Biochemist: How does a small binder grip a largely helical surface where methionines, leucines and alanines lie among charged side chains and exposed backbone? That is the problem posed by this acyl-CoA dehydrogenase/oxidase N-terminal domain-containing protein from Pseudomonadota.

The target sequence is: MIRDPELINQLVDTISRFVRERLIPNEARLAEEDAVPPEILAEMKEMGLFGLSIPEEYGGLGLTMEEEALVAMEIGKTSPAFRSVFGTNNGIGAQGILIDGTEEQKAKYVPRLATGEILSSFCLTEPDSGSDAASLRTTAVRDGDHYILNGTKRYITNGPEADLFTVMARTDPENKGAGVFLRLLLRAIRPAWCAARRITRWVRKERIPATLF

The starting 73-residue minibinder is: NVWERAFRDRRSRQSIRWFLQQMYFRLRRDPREFKDDEDVRTDMRRLVEVAAEVFGGDGEDADLVARLLELLA

Computed backbone of the complex, before any changes:
Amino acid sequence: MIRDPELINQLVDTISRFVRERLIPNEARLAEEDAVPPEILAEMKEMGLFGLSIPEEYGGLGLTMEEEALVAMEIGKTSPAFRSVFGTNNGIGAQGILIDGTEEQKAKYVPRLATGEILSSFCLTEPDSGSDAASLRTTAVRDGDHYILNGTKRYITNGPEADLFTVMARTDPENKGAGVFLRLLLRAIRPAWCAARRITRWVRKERIPATLF
Amino acid sequence: NVWERAFRDRRSRQSIRWFLQQMYFRLRRDPREFKDDEDVRTDMRRLVEVAAEVFGGDGEDADLVARLLELLA
């Protein structure tokens, strides 16, 4: 459904020019630096790209699926690495909280994800199991009002720049026949987190049910 | 339609995956998404079927396609 044709046409035109004039010319720089240039990142935030599908009540654009598809067509003309940085916020970063988060978690994180004030990352892949969530070896053991994570995740989208992590982990290591998987929201000191192959006590507890398993 | 044109550009595999992930999240948030517009719902099913041909039959992409077809059924 197209709710506001004038708004979406203006947005699509703006994005089309941005792709042609800003993103495509910077694809080589993106590839060499393995990061979106800071000035391009700031422009993406100003355009509302970090909140495309996030509801307006949280400061997003609240686009419908049809409206978002028109945007996706324009973004698809350039490197997917540009889309990945704001797409992770629109995707698992915000949607995981919107689907399964507490009202406190939604109010705390979703508006900041929508503006790009915080960047999210998704931590599923492990050296030994690839992307098979049922074979997860990372554990989360409750310690008071926190969880202690133990395990290794590799090649985390936006890892060096991320402020918030959705981490898939097993909460019941004694259940050998069926795992209990927890989606945890983390905020960590970025340099230490991005360099770590082993996750330990510096992780804050967040209550997100494991619903993707 | 405009959706099928976007999906025929196979160089955009990551954008197709992103779009399907967004469709999945929307349907998880509101299972009635597209319910009142059968033409749109039919178009979404067709797009998922086209994406299945691009991705092949294995892996996480195949799981996403299967879940979407169930939600759109």

Structural biologist: All structures and outcomes here are computed, with no experiment behind them. The binder's second helix makes most of the starting interface, with W18 against target L52, A72, R83 and F86, while its first helix lies along target A69, L70 and M73. Each mutant is compared with the baseline, the best design so far.

Biochemist: What happens when the binder takes A6Y and R29T?

Structural biologist: The mutant scores far below the starting design. A6 sat against target M73, and R29 lay along L98 and I99, but now the binder cannot be placed reliably. Tyrosine may be too bulky or threonine too short; the pair leaves that open.

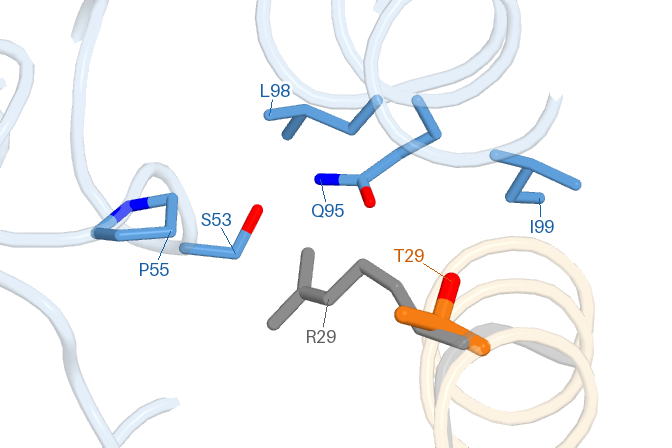
R29T, overlaid on the earlier pose near target Q95, L98 and I99, with the old side chain gray, the new one orange and target residues blue. Each close-up shows one of several predicted models, with close polar atoms joined by dashes; some don't hold up in repeat predictions, and the text doesn't count them.

Biochemist: And S15D with Q22Y, in the second helix?

Structural biologist: That is predicted to bind worse. S15 only grazed target G76, while Q22 hydrogen-bonded to S53 and E68. The mutant's position is uncertain, so I can only suggest that a large ring fits that polar spot poorly, or that aspartate is costly to bury.

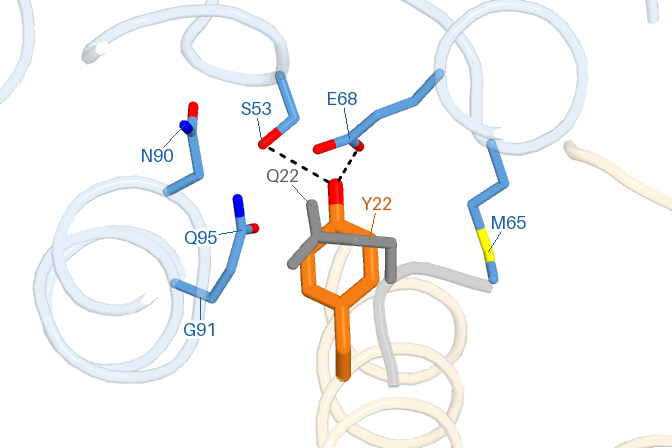
Q22Y with target S53, E68 and N90.

Biochemist: What about S15V alone?

Structural biologist: The modelled interaction gets stronger. Where serine hardly reached the target, valine rests on A72, plausibly giving that methyl group a small nonpolar partner. Binder Q14 also gains a hydrogen bond to the target's T78 backbone, and W18 meets E68. S15V enters the baseline.

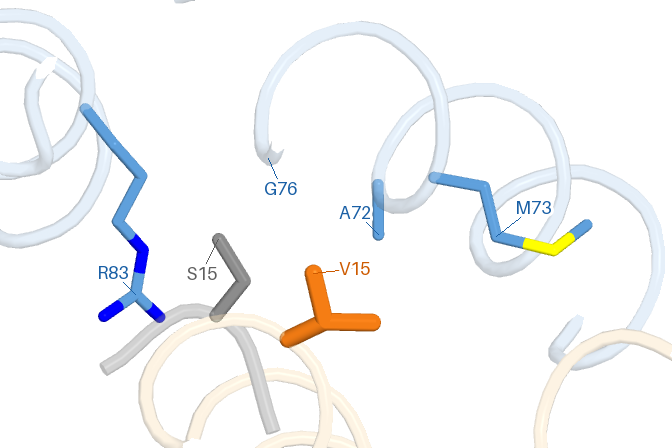
S15V with target A72, M73 and G76.

Biochemist: Suppose we add Q14E and F19Y.

Structural biologist: Together they rank far worse. Q14 touched target G76 and P80 and bonded to the T78 backbone, whereas glutamate merely brushes R83. Y19 keeps phenylalanine's contacts with target M65 and A69 and adds a hydrogen bond to the M65 backbone, but binder W3 loses M65 and W18 loses a bond to E68. Either change could be responsible.

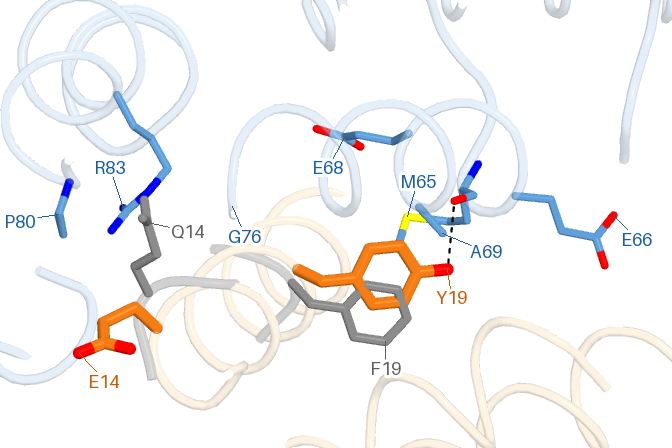
Q14E and F19Y with target M65, A69, P80 and R83.

Biochemist: How do Q14F and F19L fare at the same positions?

Structural biologist: This pair scores above the baseline. F14 gives up glutamine's backbone bond and lies against target I75, G76 and R83, while L19 still reaches M65 and A69. An aromatic face may suit the exposed surface at a glycine and the flank of an arginine, though I cannot divide the credit. Both changes are carried forward.

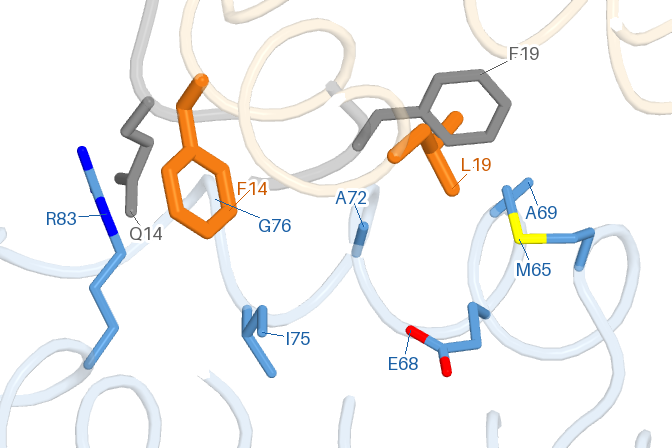
Q14F and F19L with target M65, A69, I75, G76 and R83.

Biochemist: What does R26M do?

Structural biologist: It is predicted to be damaging. Binder R26 forms a salt bridge with target E68, hydrogen-bonds to the L63 backbone and leans on T64 and M65. Methionine keeps only M65. It can imitate arginine's hydrocarbon stem, but the charged tip appears to matter too.

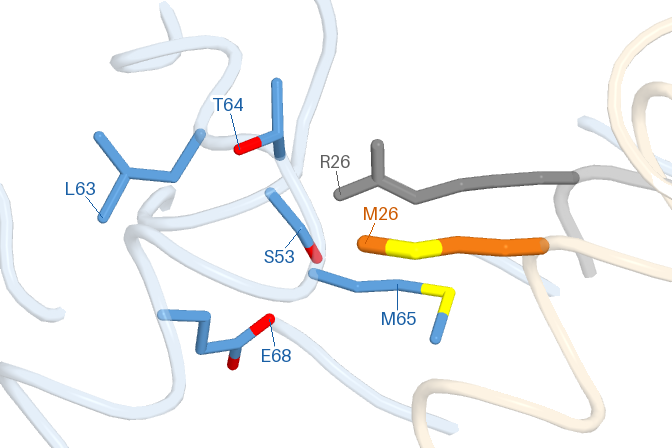
R26M with target L63, T64, M65 and E68.

Biochemist: And R29L, a turn further along?

Structural biologist: The modelled interaction gets much weaker. Leucine touches target L98 and I99 just as arginine did, and the only loss is distant, between binder W3 and target A69. The contacts don't explain a drop this large.

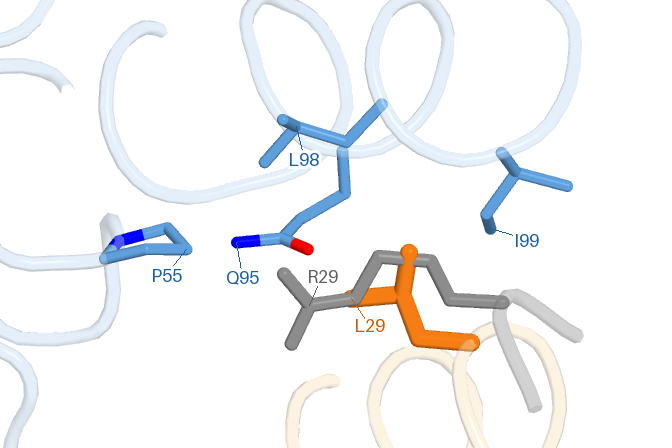
R29L with target Q95, L98 and I99.

Biochemist: Take Q22L with F25M.

Structural biologist: That mutant ranks worse. L22 touches target M65 and E68 but cannot make glutamine's hydrogen bond to S53. M25 retains the ring's contacts with target I92 and Q95 but misses G91. Binder R26 also loses its salt bridge, so the pair may unsettle the polar network around target E68.

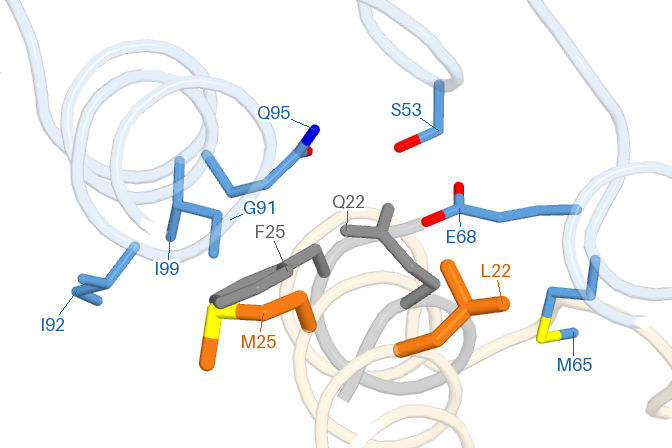
Q22L and F25M with target S53, E68, G91, I92 and Q95.

Biochemist: What if L19F restores the original ring, alongside R26K?

Structural biologist: The result is predicted to bind far worse. F19 touches target M65 but loses leucine's contact with A69. K26 also touches only M65, without the E68 salt bridge or the L63 backbone bond. Lysine may lack the reach and geometry to serve both partners, although its effect is not isolated here.

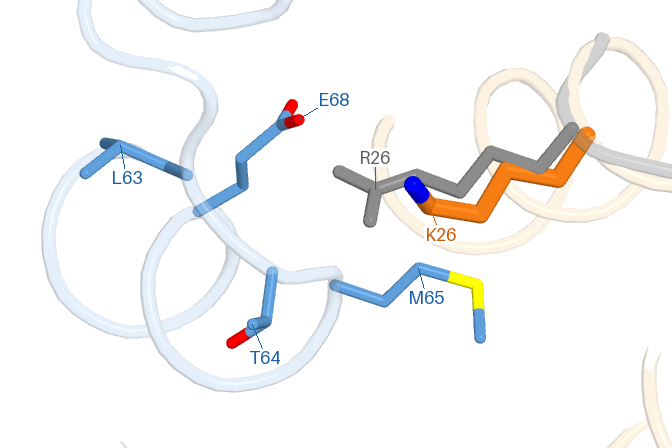
R26K with target L63, M65 and E68.

Biochemist: How about R26F and R29E?

Structural biologist: They score far below the baseline, and no dependable binding arrangement emerges. Phenylalanine cannot supply R26's bonds to target L63 and E68, and glutamate reverses the charge that lay beside L98 and I99. Either could be costly.

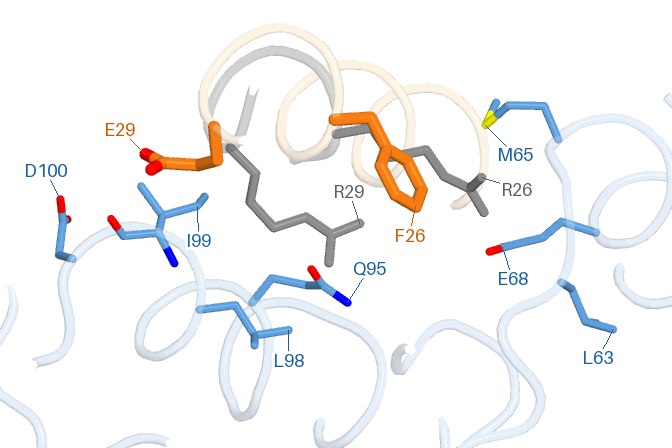
R26F and R29E, overlaid on the earlier pose near target L63, E68, L98 and I99.

Biochemist: What comes of D9T in a loop and M44Y in the third helix?

Structural biologist: The combination is predicted to be advantageous. D9 had no lasting contact, but threonine reaches target M73. Y44 keeps methionine's contact with target M65 and adds a hydrogen bond to E66, a natural pairing for a ring bearing a hydroxyl. Binder R11 now touches target P80 and bonds to the T78 backbone. These gains seem to outweigh binder F34 leaving M65 and binder R28 approaching the like-charged target R183. Both changes join the baseline, with their separate contributions unknown.

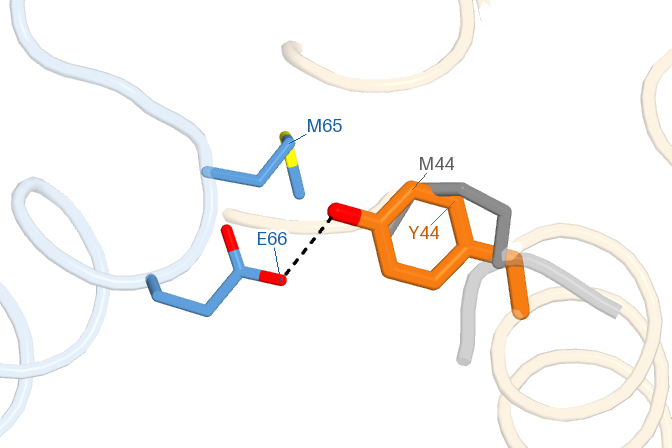
M44Y with target M65 and E66.

Biochemist: And the conservative pair R5K and V15I?

Structural biologist: It ranks worse. K5 touches target M73 as arginine did, and I15 adds G76 to valine's contacts with A72 and M73. Isoleucine might crowd the site, or lysine might be a poorer substitute than it looks, but the contacts show no clear cause.

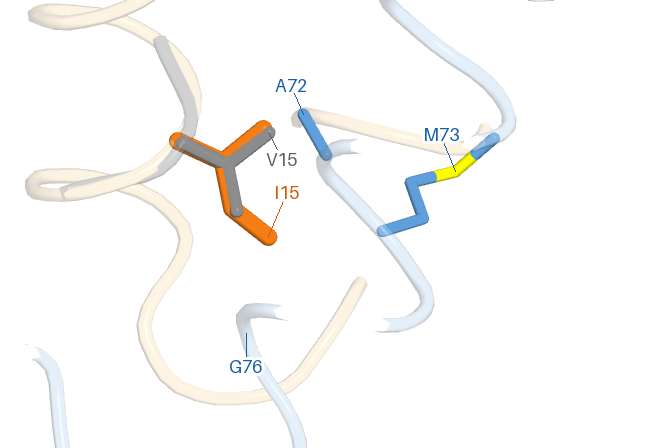
V15I with target A72, M73 and G76.

Biochemist: What does S12N bring?

Structural biologist: A weaker modelled interaction. Serine had no consistent partner, while asparagine hydrogen-bonds to the target's G76 backbone, and binder R28 no longer sits close to R183. Both look helpful, so the contacts leave this outcome unexplained.

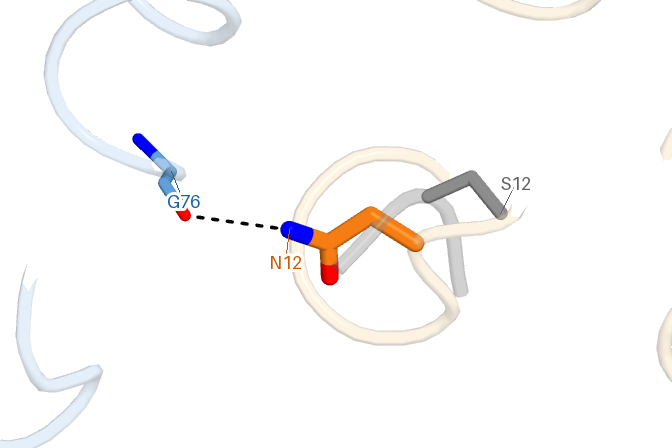
S12N with target G76.

Biochemist: How does F14E compare?

Structural biologist: It scores below the baseline. The ring covered target G76, P80 and R83, whereas glutamate scarcely reaches P80 and forms no salt bridge with R83. Binder R11 loses its bond to the G76 backbone, and V15 loses M73. Glutamate made little contact in the Q14E mutant too, suggesting that this patch prefers a broad surface to a negative charge.

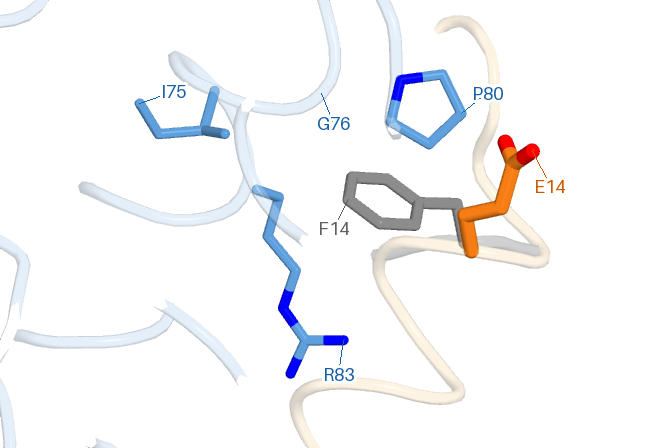
F14E with target G76, P80 and R83.

Biochemist: What about R5T, in the first helix?

Structural biologist: It is predicted to be severely damaging. Threonine still touches target M73, but binder T9 loses that contact, and R11 loses its bonds to the G76 and T78 backbone. New contacts from binder W18 to G87 and F25 to I99 do not compensate. I infer that R5 helps position the neighbouring loop.

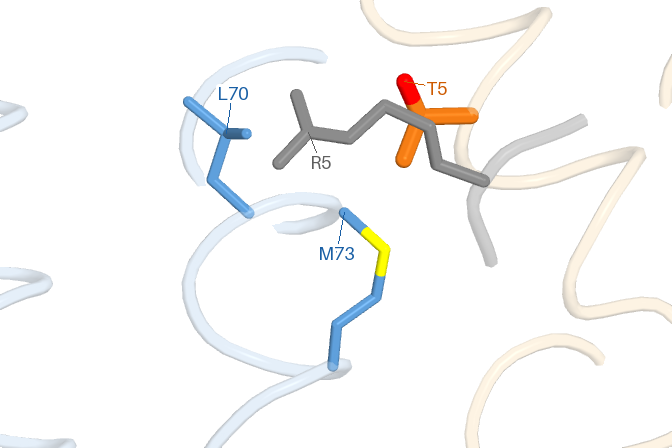
R5T with target L70 and M73.

Biochemist: And V2P with Q22D?

Structural biologist: That mutant is predicted to bind worse. P2 keeps valine's contact with target L70 but loses E66, and binder W3 loses A69. D22 forfeits glutamine's hydrogen bonds to target S53 and the N90 backbone, and puts a negative charge beside E68. Repulsion is a plausible cause, though proline may contribute.

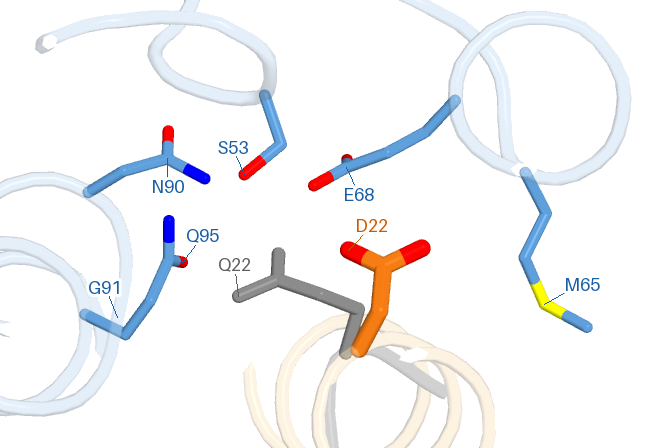
Q22D with target S53, E68 and N90.

Biochemist: Which design comes out best overall?

Structural biologist: The one carrying D9T, Q14F, S15V, F19L and M44Y. It ranks far better than the start, and its interface is predicted with confidence.

Its sequence is: NVWERAFRTRRSRFVIRWLLQQMYFRLRRDPREFKDDEDVRTDYRRLVEVAAEVFGGDGEDADLVARLLELLA

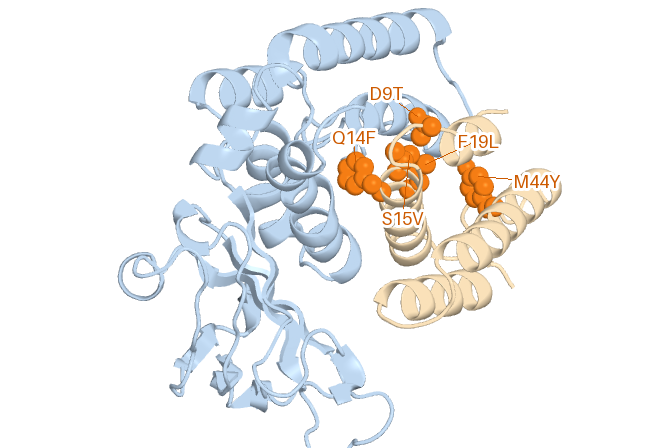
The final complex, with the target pale blue, the binder pale orange and the side chains that differ from the start as orange spheres.

Biochemist: So what does this target want from a binder?

Structural biologist: The predictions favor a nonpolar face on the second helix: an aromatic ring at 14 over target G76, P80 and R83, a compact valine at 15 against A72 and M73, and leucine at 19 on A69. Binder W18 and F25 fill out that face, and W3 lies on target M65, E66 and A69, though the tryptophans were never varied and F25 only in a pair.

Around it they favor well-placed polar groups: glutamine at 22 for target S53 and N90, arginine at 26 for E68 and the L63 backbone, and binder R11 along the backbone from G76 to T78. Threonine at 9 and tyrosine at 44 are favored together, reaching target M73 and E66. Arginines at 5 and 29 are best kept, even though shorter side chains can touch the same target residues.

They disfavor glutamate at 14, asparagine at 12 and giving up arginine at 26. Every mutant that replaces Q22 also ranks worse, always with a second change present. An extra hydrogen bond or a more hydrophobic side chain does not by itself ensure better predicted binding at this site.